# Mutating a nanobody against a Leptospira PF14213 domain protein

Target sequence: MNNSVKITFENNFLSSRENGRLKRQEVEKLLNLGNSIEFDISNIRFIAGSYADELFGVLFIKLGGEFRNRISFKVQKKEESASVISTISEALDIRLNINSTNKNPVLSNFP

Starting nanobody (VHH): DVQLQASGGGSVQAGGSLRLSCVASQNGSFIPVMGWYRQVPGSQRERVALILGNAAVYAGSVEGRFTISRDNAKNSIYLQMNNLKPEDSAVYYCRARHGGEYWGQGTQVTVSS

A model of the two together, with the target as the first chain:
Amino acid sequence: MNNSVKITFENNFLSSRENGRLKRQEVEKLLNLGNSIEFDISNIRFIAGSYADELFGVLFIKLGGEFRNRISFKVQKKEESASVISTISEALDIRLNINSTNKNPVLSNFP
Amino acid sequence: DVQLQASGGGSVQAGGSLRLSCVASQNGSFIPVMGWYRQVPGSQRERVALILGNAAVYAGSVEGRFTISRDNAKNSIYLQMNNLKPEDSAVYYCRARHGGEYWGQGTQVTVSS
């Protein structure tokens, strides 16, 4: 229940909205069991914005205020990771824009 | 509407250290990604460091010398700059994304040889 589960990515080139959705569904099963998630994005060279939105953007909305408690990231400190972090940041920011019109999501969709 | 206040710049000899601070206003509660950028006159701003949660990445030119950190209770980020070189001289800006892009006013860092 309080375990942190590490998620790695076999493919270092992440694209397609559908693939992001499928990965998110895998992560959601782990969250529904009460786990926290550590995304190890250290070997990712590229992530499409649509993939990042479906995986991270949608999770951000569904977790609401619990995102900071349930989600963490592991990166390499190399410059290559900066573009991946920037794409994830923009995906979260787009969803944050939508949420600001709904005022303070109060409840997480996960136990 | 996030307002960012950057401070801690100054003049230092090569090999010295400085610590920059950036405090975000209290209007936003959670800001997933914040970062430090720098700019010399006539050039575009360049990314120095980003922090996502507790995970940090750095430009190759500063790796091993600079450390970004954050204090979520104060909505602040910091940049510890060690072993400074003349090429680190620039105006340093903090940046946050929170329903838009927000920049601090900048703080000047000058490193003498």
């Amino acid at each position: 229940m309080n375990n942190s589960v590490k998620i790695t990515f076999e493919n270092n080139f992440l694209s397609s909205r559908e693939n992001g959705r499928l990965k998110r569904q895998e992560v959601e099963k782990l969250l529904n069991l009460g786990n926290s998630i550590e995304f190890d994005i250290s070997n990712i060279r590229f992530i499409a914005g649509s993939y990042a939105d479906e995986l991270f953007g949608v999770l951000f909305i569904k977790l609401g205020g619990e995102f900071r408690n349930r989600i963490s990231f592991k990166v390499q400190k190399k410059e290559e990771s900066a573009s991946v972090i920037s794409t994830i940041s923009e995906a979260l920011d787009i969803r944050l824009n939508i949420n600001s019109t709904n005022k303070n999501p109060v409840l997480s969709n996960f136990p | 509407d996030v307002q960012l206040q950057a401070s801690g710049g100054g003049s230092v000899q090569a090999g010295g250290s400085l610590r920059l601070s950036c405090v975000a206003s209290q209007n936003g509660s959670f800001i997933p990604v914040m970062g430090w950028y720098r700019q010399v006159p006539g050039s575009q701003r360049e990314r120095v460091a980003l922090i996502l949660g507790n995970a940090a990445v750095y430009a190759g030119s500063v790796e091993g010398r600079f450390t970004i950190s954050r204090d979520n209770a104060k909505n602040s980020i910091y940049l510890q700059m060690n072993n400074l070189k003349p090429e680190d001289s620039a105006v340093y800006y903090c940046r946050a994304r929170h329903g838009g892009e927000y920049w601090g006013q900048g703080t000047q860092v000058t490193v003498s040889s």

The site on this Leptospira protein combined a hydrophobic patch (F67, F73, V75, I85, I88, L92, L96) with charged neighbors (R68, K77, E79, D93). The nanobody's CDR2 lay across F73, V75 and I85, CDR1 sat near F67 and L92, and CDR3 met D93 and L96.

All structures and binding outcomes here are predictions, untested by experiment. Numbering is sequential along each chain, and the parent sequence is the best design so far.

## Y58→R

This CDR2 variant brought no gain and no loss in predicted binding. Tyrosine had rested against target K77, while arginine lay against K78, where like charges may have offset any benefit. The parent sequence stayed.

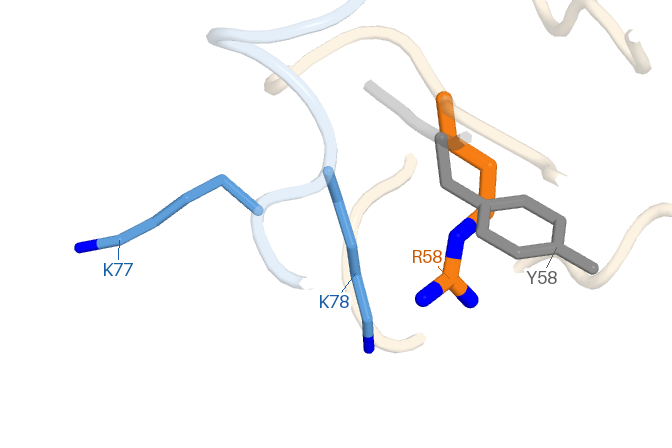
Y58→R near target K77 and K78, with the old side chain gray, the new one orange and target residues blue. Throughout, dashed lines are the polar contacts of just the one model drawn; the text follows the consensus of the predictions, so the two can differ.

## A55→L and A59→K

With these CDR2 mutations, predicted binding was far poorer, and they were dropped. A55 had nestled against target F73 and V75, while A59 grazed E79. Leucine may have been too bulky, but the uncertain model could not implicate either mutation.

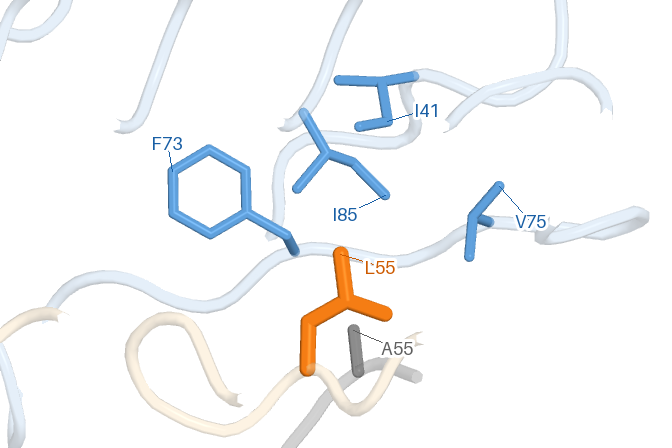
A55→L with target I41, F73, V75 and I85.

## H98→L

The variant's modelled grip was no tighter or looser than before. Both side chains at this CDR3 position leaned on target L96, so extra hydrophobicity apparently added little. Histidine stayed.

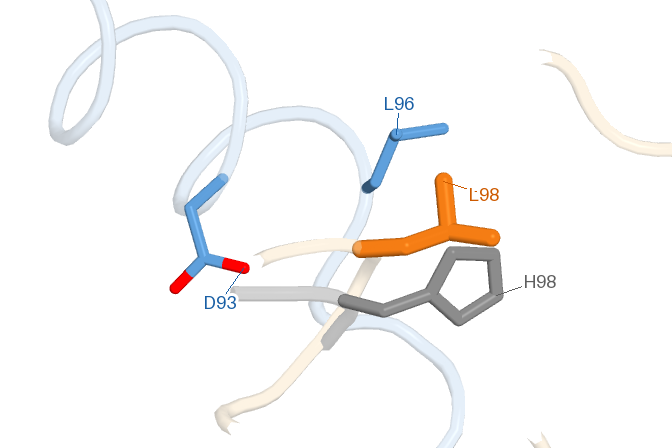
H98→L beside target D93 and L96.

## L52→D and G99→Y

Carrying these mutations, the nanobody was predicted to bind far more weakly and could not be placed reliably. L52 had contacted target F73, I85 and I88, where burying a charge would probably be costly. G99 had hydrogen-bonded through its backbone to target D93, and tyrosine might have distorted that loop. Neither was kept.

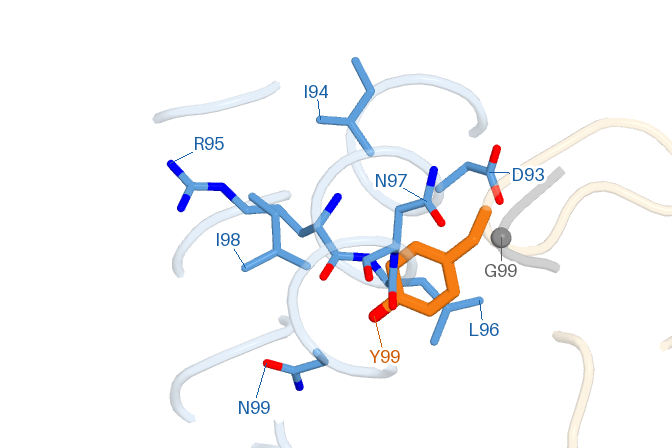
G99→Y, overlaid on the earlier design's pose, near target D93, L96 and N97.

## H98→M and G100→E

This CDR3 pair plausibly bound worse, according to the prediction, and was discarded. H98 had touched target L96, and G100's backbone had bonded to target D93. Glutamate might repel that aspartate, though no dependable pose emerged to check this.

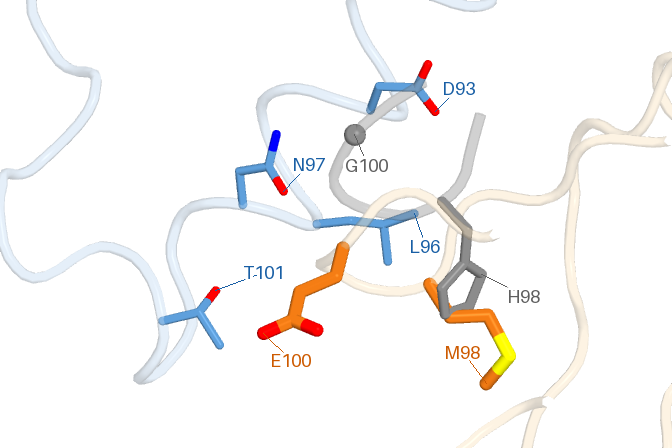
H98→M and G100→E near target D93, L96 and N97.

## G53→F

This variant was a keeper, with better predicted binding, and became the parent sequence. Glycine had made no lasting contact from CDR2, whereas phenylalanine reached target F67, R68 and F73, probably covering unused hydrophobic surface. The nanobody's framework R47 also gained a salt bridge to target E79.

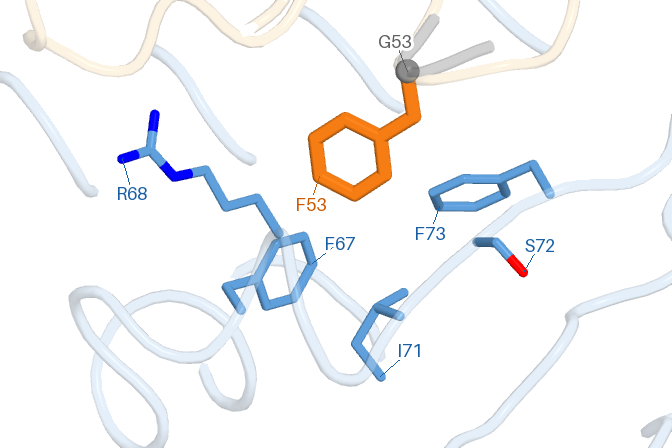
G53→F among target F67, R68 and F73.

## E101→T

With this CDR3 mutation, expected binding was comparable, so the parent sequence stood. Neither residue engaged the target steadily. The bridge from nanobody R47 to target E79 disappeared, suggesting it was dispensable.

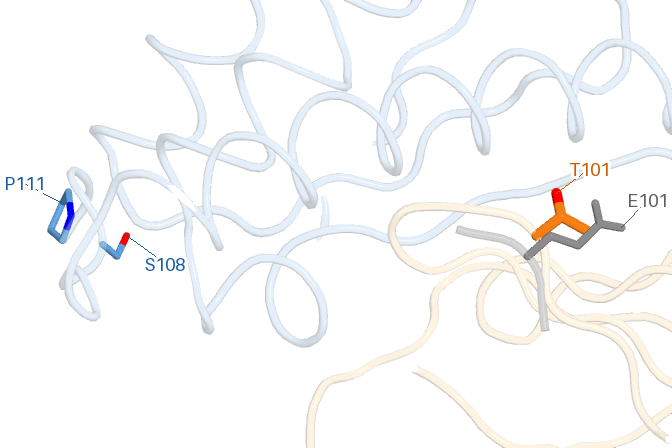
E101→T with target S108 and P111.

## P32→H and L52→F

The modelled grip was tighter than before, and both mutations were carried forward. In CDR1, histidine kept proline's contact with target L92 and added F60. In CDR2, phenylalanine kept leucine's contacts with target F73 and I85 and added I88, although nanobody V57 lost target S81 and A82. Fuller hydrophobic packing may explain the gain, but neither mutation was tested alone.

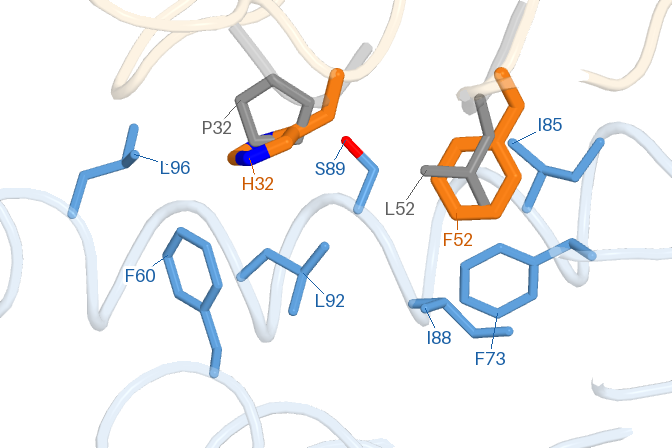
L52→F and P32→H with target F60, F73, I85, I88 and L92.

## F52→Y and Y58→L

With this pair, the computed interaction was far weaker than the parent sequence's, and it was dropped. Tyrosine at 52 lost target F73 and I88, touching I85 and S89 instead; its hydroxyl may have suited the nonpolar patch poorly. Position 58 also lost a backbone hydrogen bond to target K77, so the cause remained ambiguous.

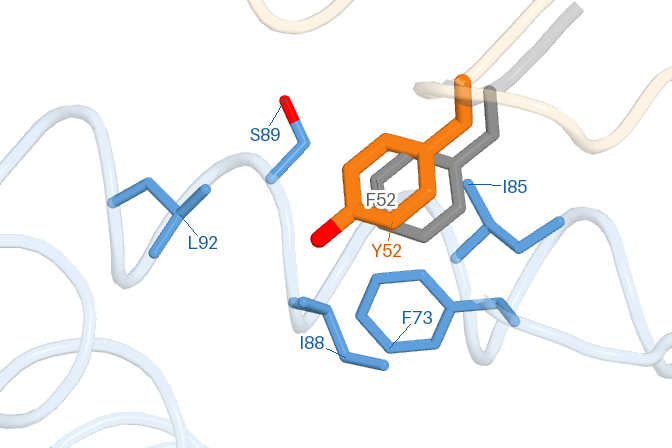
F52→Y with target F73, I85, I88 and S89.

## F52→W and Y58→F

The prediction suggested worse binding, and neither mutation was retained. Tryptophan kept phenylalanine's partners, added target I41 and V75, and hydrogen-bonded to S89. However, position 58 lost its backbone bond to target K77, nanobody L50 left target I85, and nanobody F53 left target R68. The larger ring may have won contacts at its neighbors' expense.

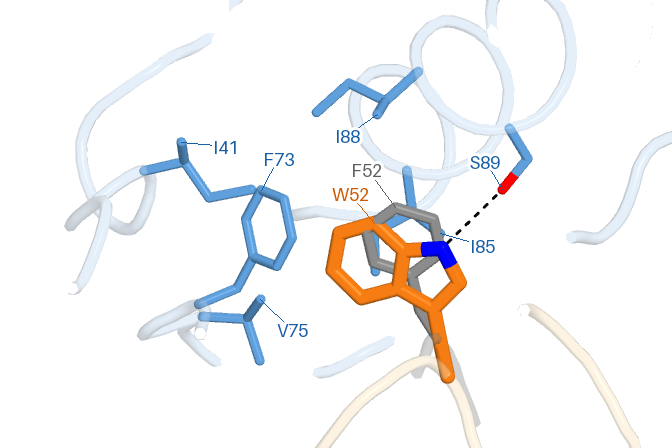
F52→W with target I41, F73, V75, I85, I88 and S89.

## A56→I and V57→I

This CDR2 variant was predicted to bind better and became the parent sequence. V57 had touched target K77, while isoleucine also reached K78, S81, A82 and I85. Position 56 only brushed target V75 and K77 before and after. The contacts pointed to better filling at 57, though the mutations were never separated.

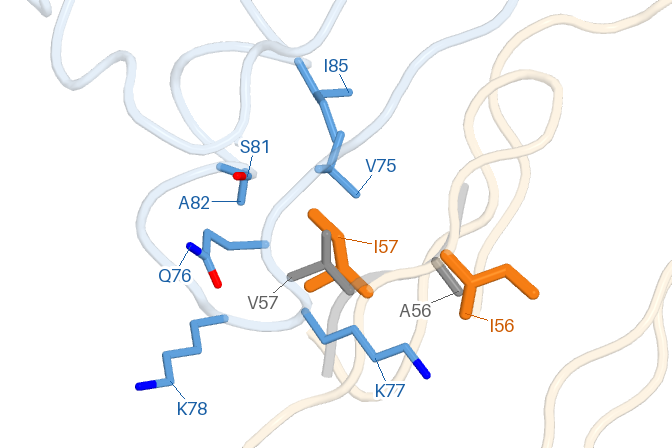
V57→I and A56→I with target V75, K77, K78, S81, A82 and I85.

## F30→P and E101→T

With these mutations, expected binding was poorer, and they were set aside. Proline kept phenylalanine's contact with target R68, and position 101 stayed disengaged. Nearby, nanobody H32 lost its packing against target S89 and its hydrogen bond to D93. Proline may have shifted CDR1 in this combination.

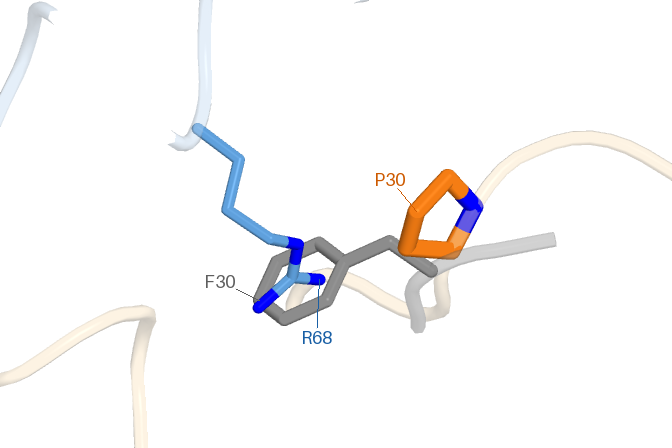
F30→P beside target R68.

## F52→Y and F53→G

The predicted grip was far looser, with no trustworthy pose, so the parent sequence stayed. The two phenylalanines had together covered target F67, R68, F73, I85, I88 and L92. Removing one ring and adding a hydroxyl to the other probably undermined that hydrophobic core.

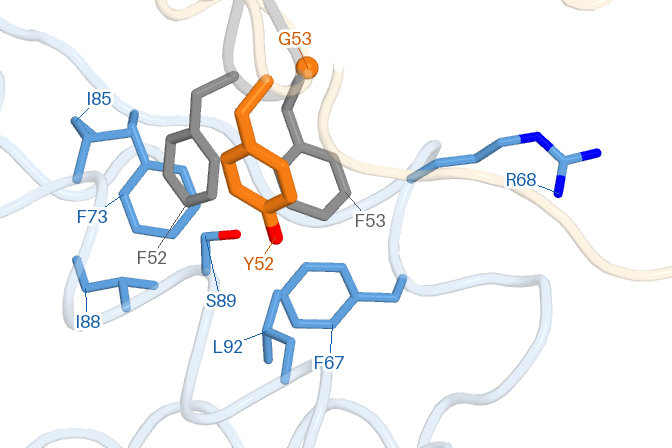
F52→Y and F53→G with target F67, R68, F73, I85, I88 and L92.

## F30→P and H98→G

Carrying this pair, the nanobody roughly matched the parent sequence in predicted binding and did not replace it. Position 30 moved from target R68 to L96, which position 98 now only skimmed, and nanobody I31 gained a backbone hydrogen bond to R68. That rearrangement may have compensated, so proline at 30 was not always costly.

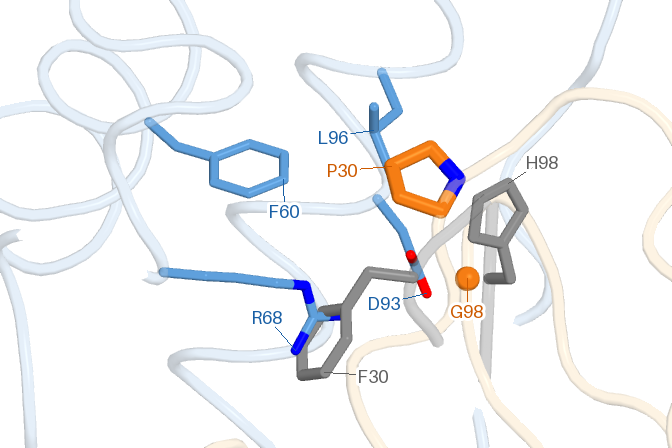
F30→P and H98→G with target F60, R68, D93 and L96.

## E101→I

Modelled binding was about the same, and glutamate stayed. Neither residue made steady contact. Hydrogen bonds were reshuffled: target D93 lost one from nanobody H32 and gained one from G100's backbone, with no evident net effect.

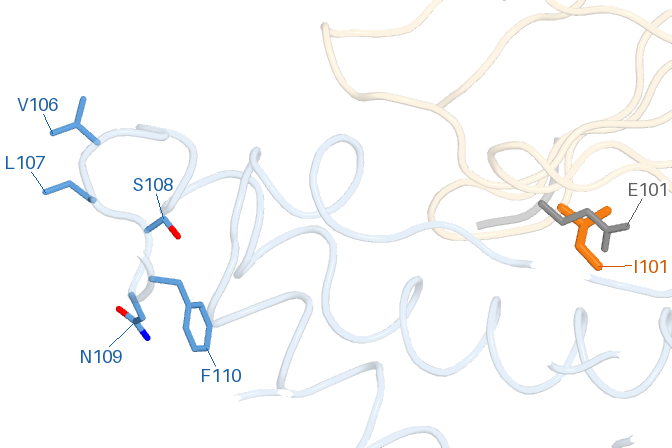
E101→I with target V106, L107, S108, N109 and F110.

## M34→L

This CDR1 variant offered no predicted gain or loss and was not adopted. Neither side chain had a lasting target contact, which likely explained the indifference.

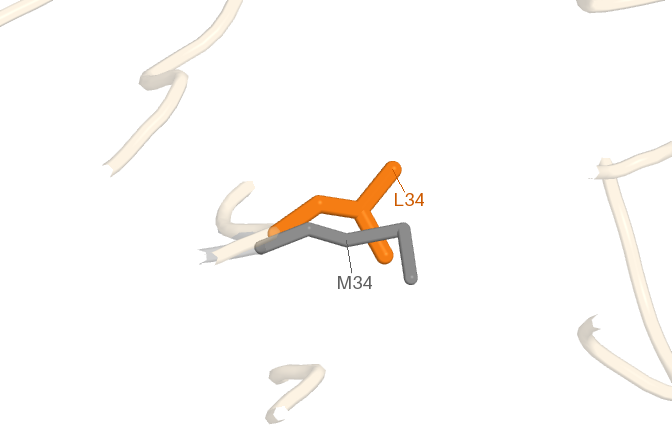
M34→L, with no target residue close enough to draw.

## The final design

The best design carried P32→H, L52→F, G53→F, A56→I and V57→I. Its predicted binding was far better than the starting nanobody's, with a confidently modelled interface.

Final sequence: DVQLQASGGGSVQAGGSLRLSCVASQNGSFIHVMGWYRQVPGSQRERVALIFFNAIIYAGSVEGRFTISRDNAKNSIYLQMNNLKPEDSAVYYCRARHGGEYWGQGTQVTVSS

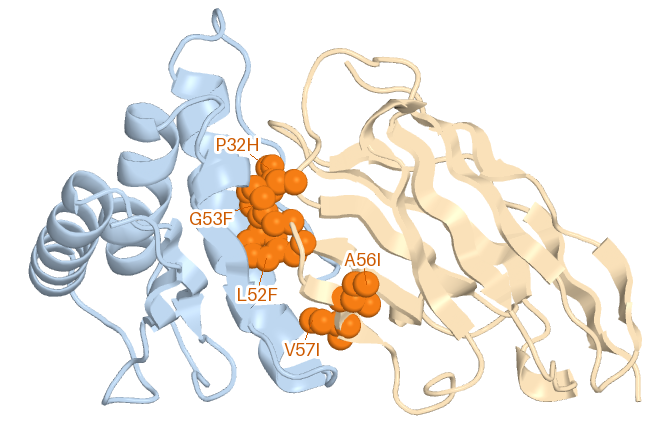
The final complex, with the target pale blue, the nanobody pale orange and mutated side chains as orange spheres.

## What this target wants

The predictions favored a hydrophobic CDR2 fitted to the target's patch. Phenylalanine at 53, against target F67, R68, F73 and L92, was the only gain traced to a single mutation. Phenylalanine at 52 suited target F73, I85 and I88, while isoleucine at 57 spanned target K77 to I85.

Around that core, the favored design placed H32 against target S89, L92 and D93, and R97 in a salt bridge with D93. Backbone hydrogen bonds linked N54 to target F73, Y58 to target K77, and G99 to target D93 and N97. Nanobody positions 34, 98 and 101 tolerated some substitutions without predicted benefit.

The predictions argued against charge, a hydroxyl or an oversized ring at 52, and against losing the ring at 53. Enlarging A55, G99 or G100 also accompanied weaker predicted binding. All these warnings came from paired mutations, so they apply most firmly to the combinations tried.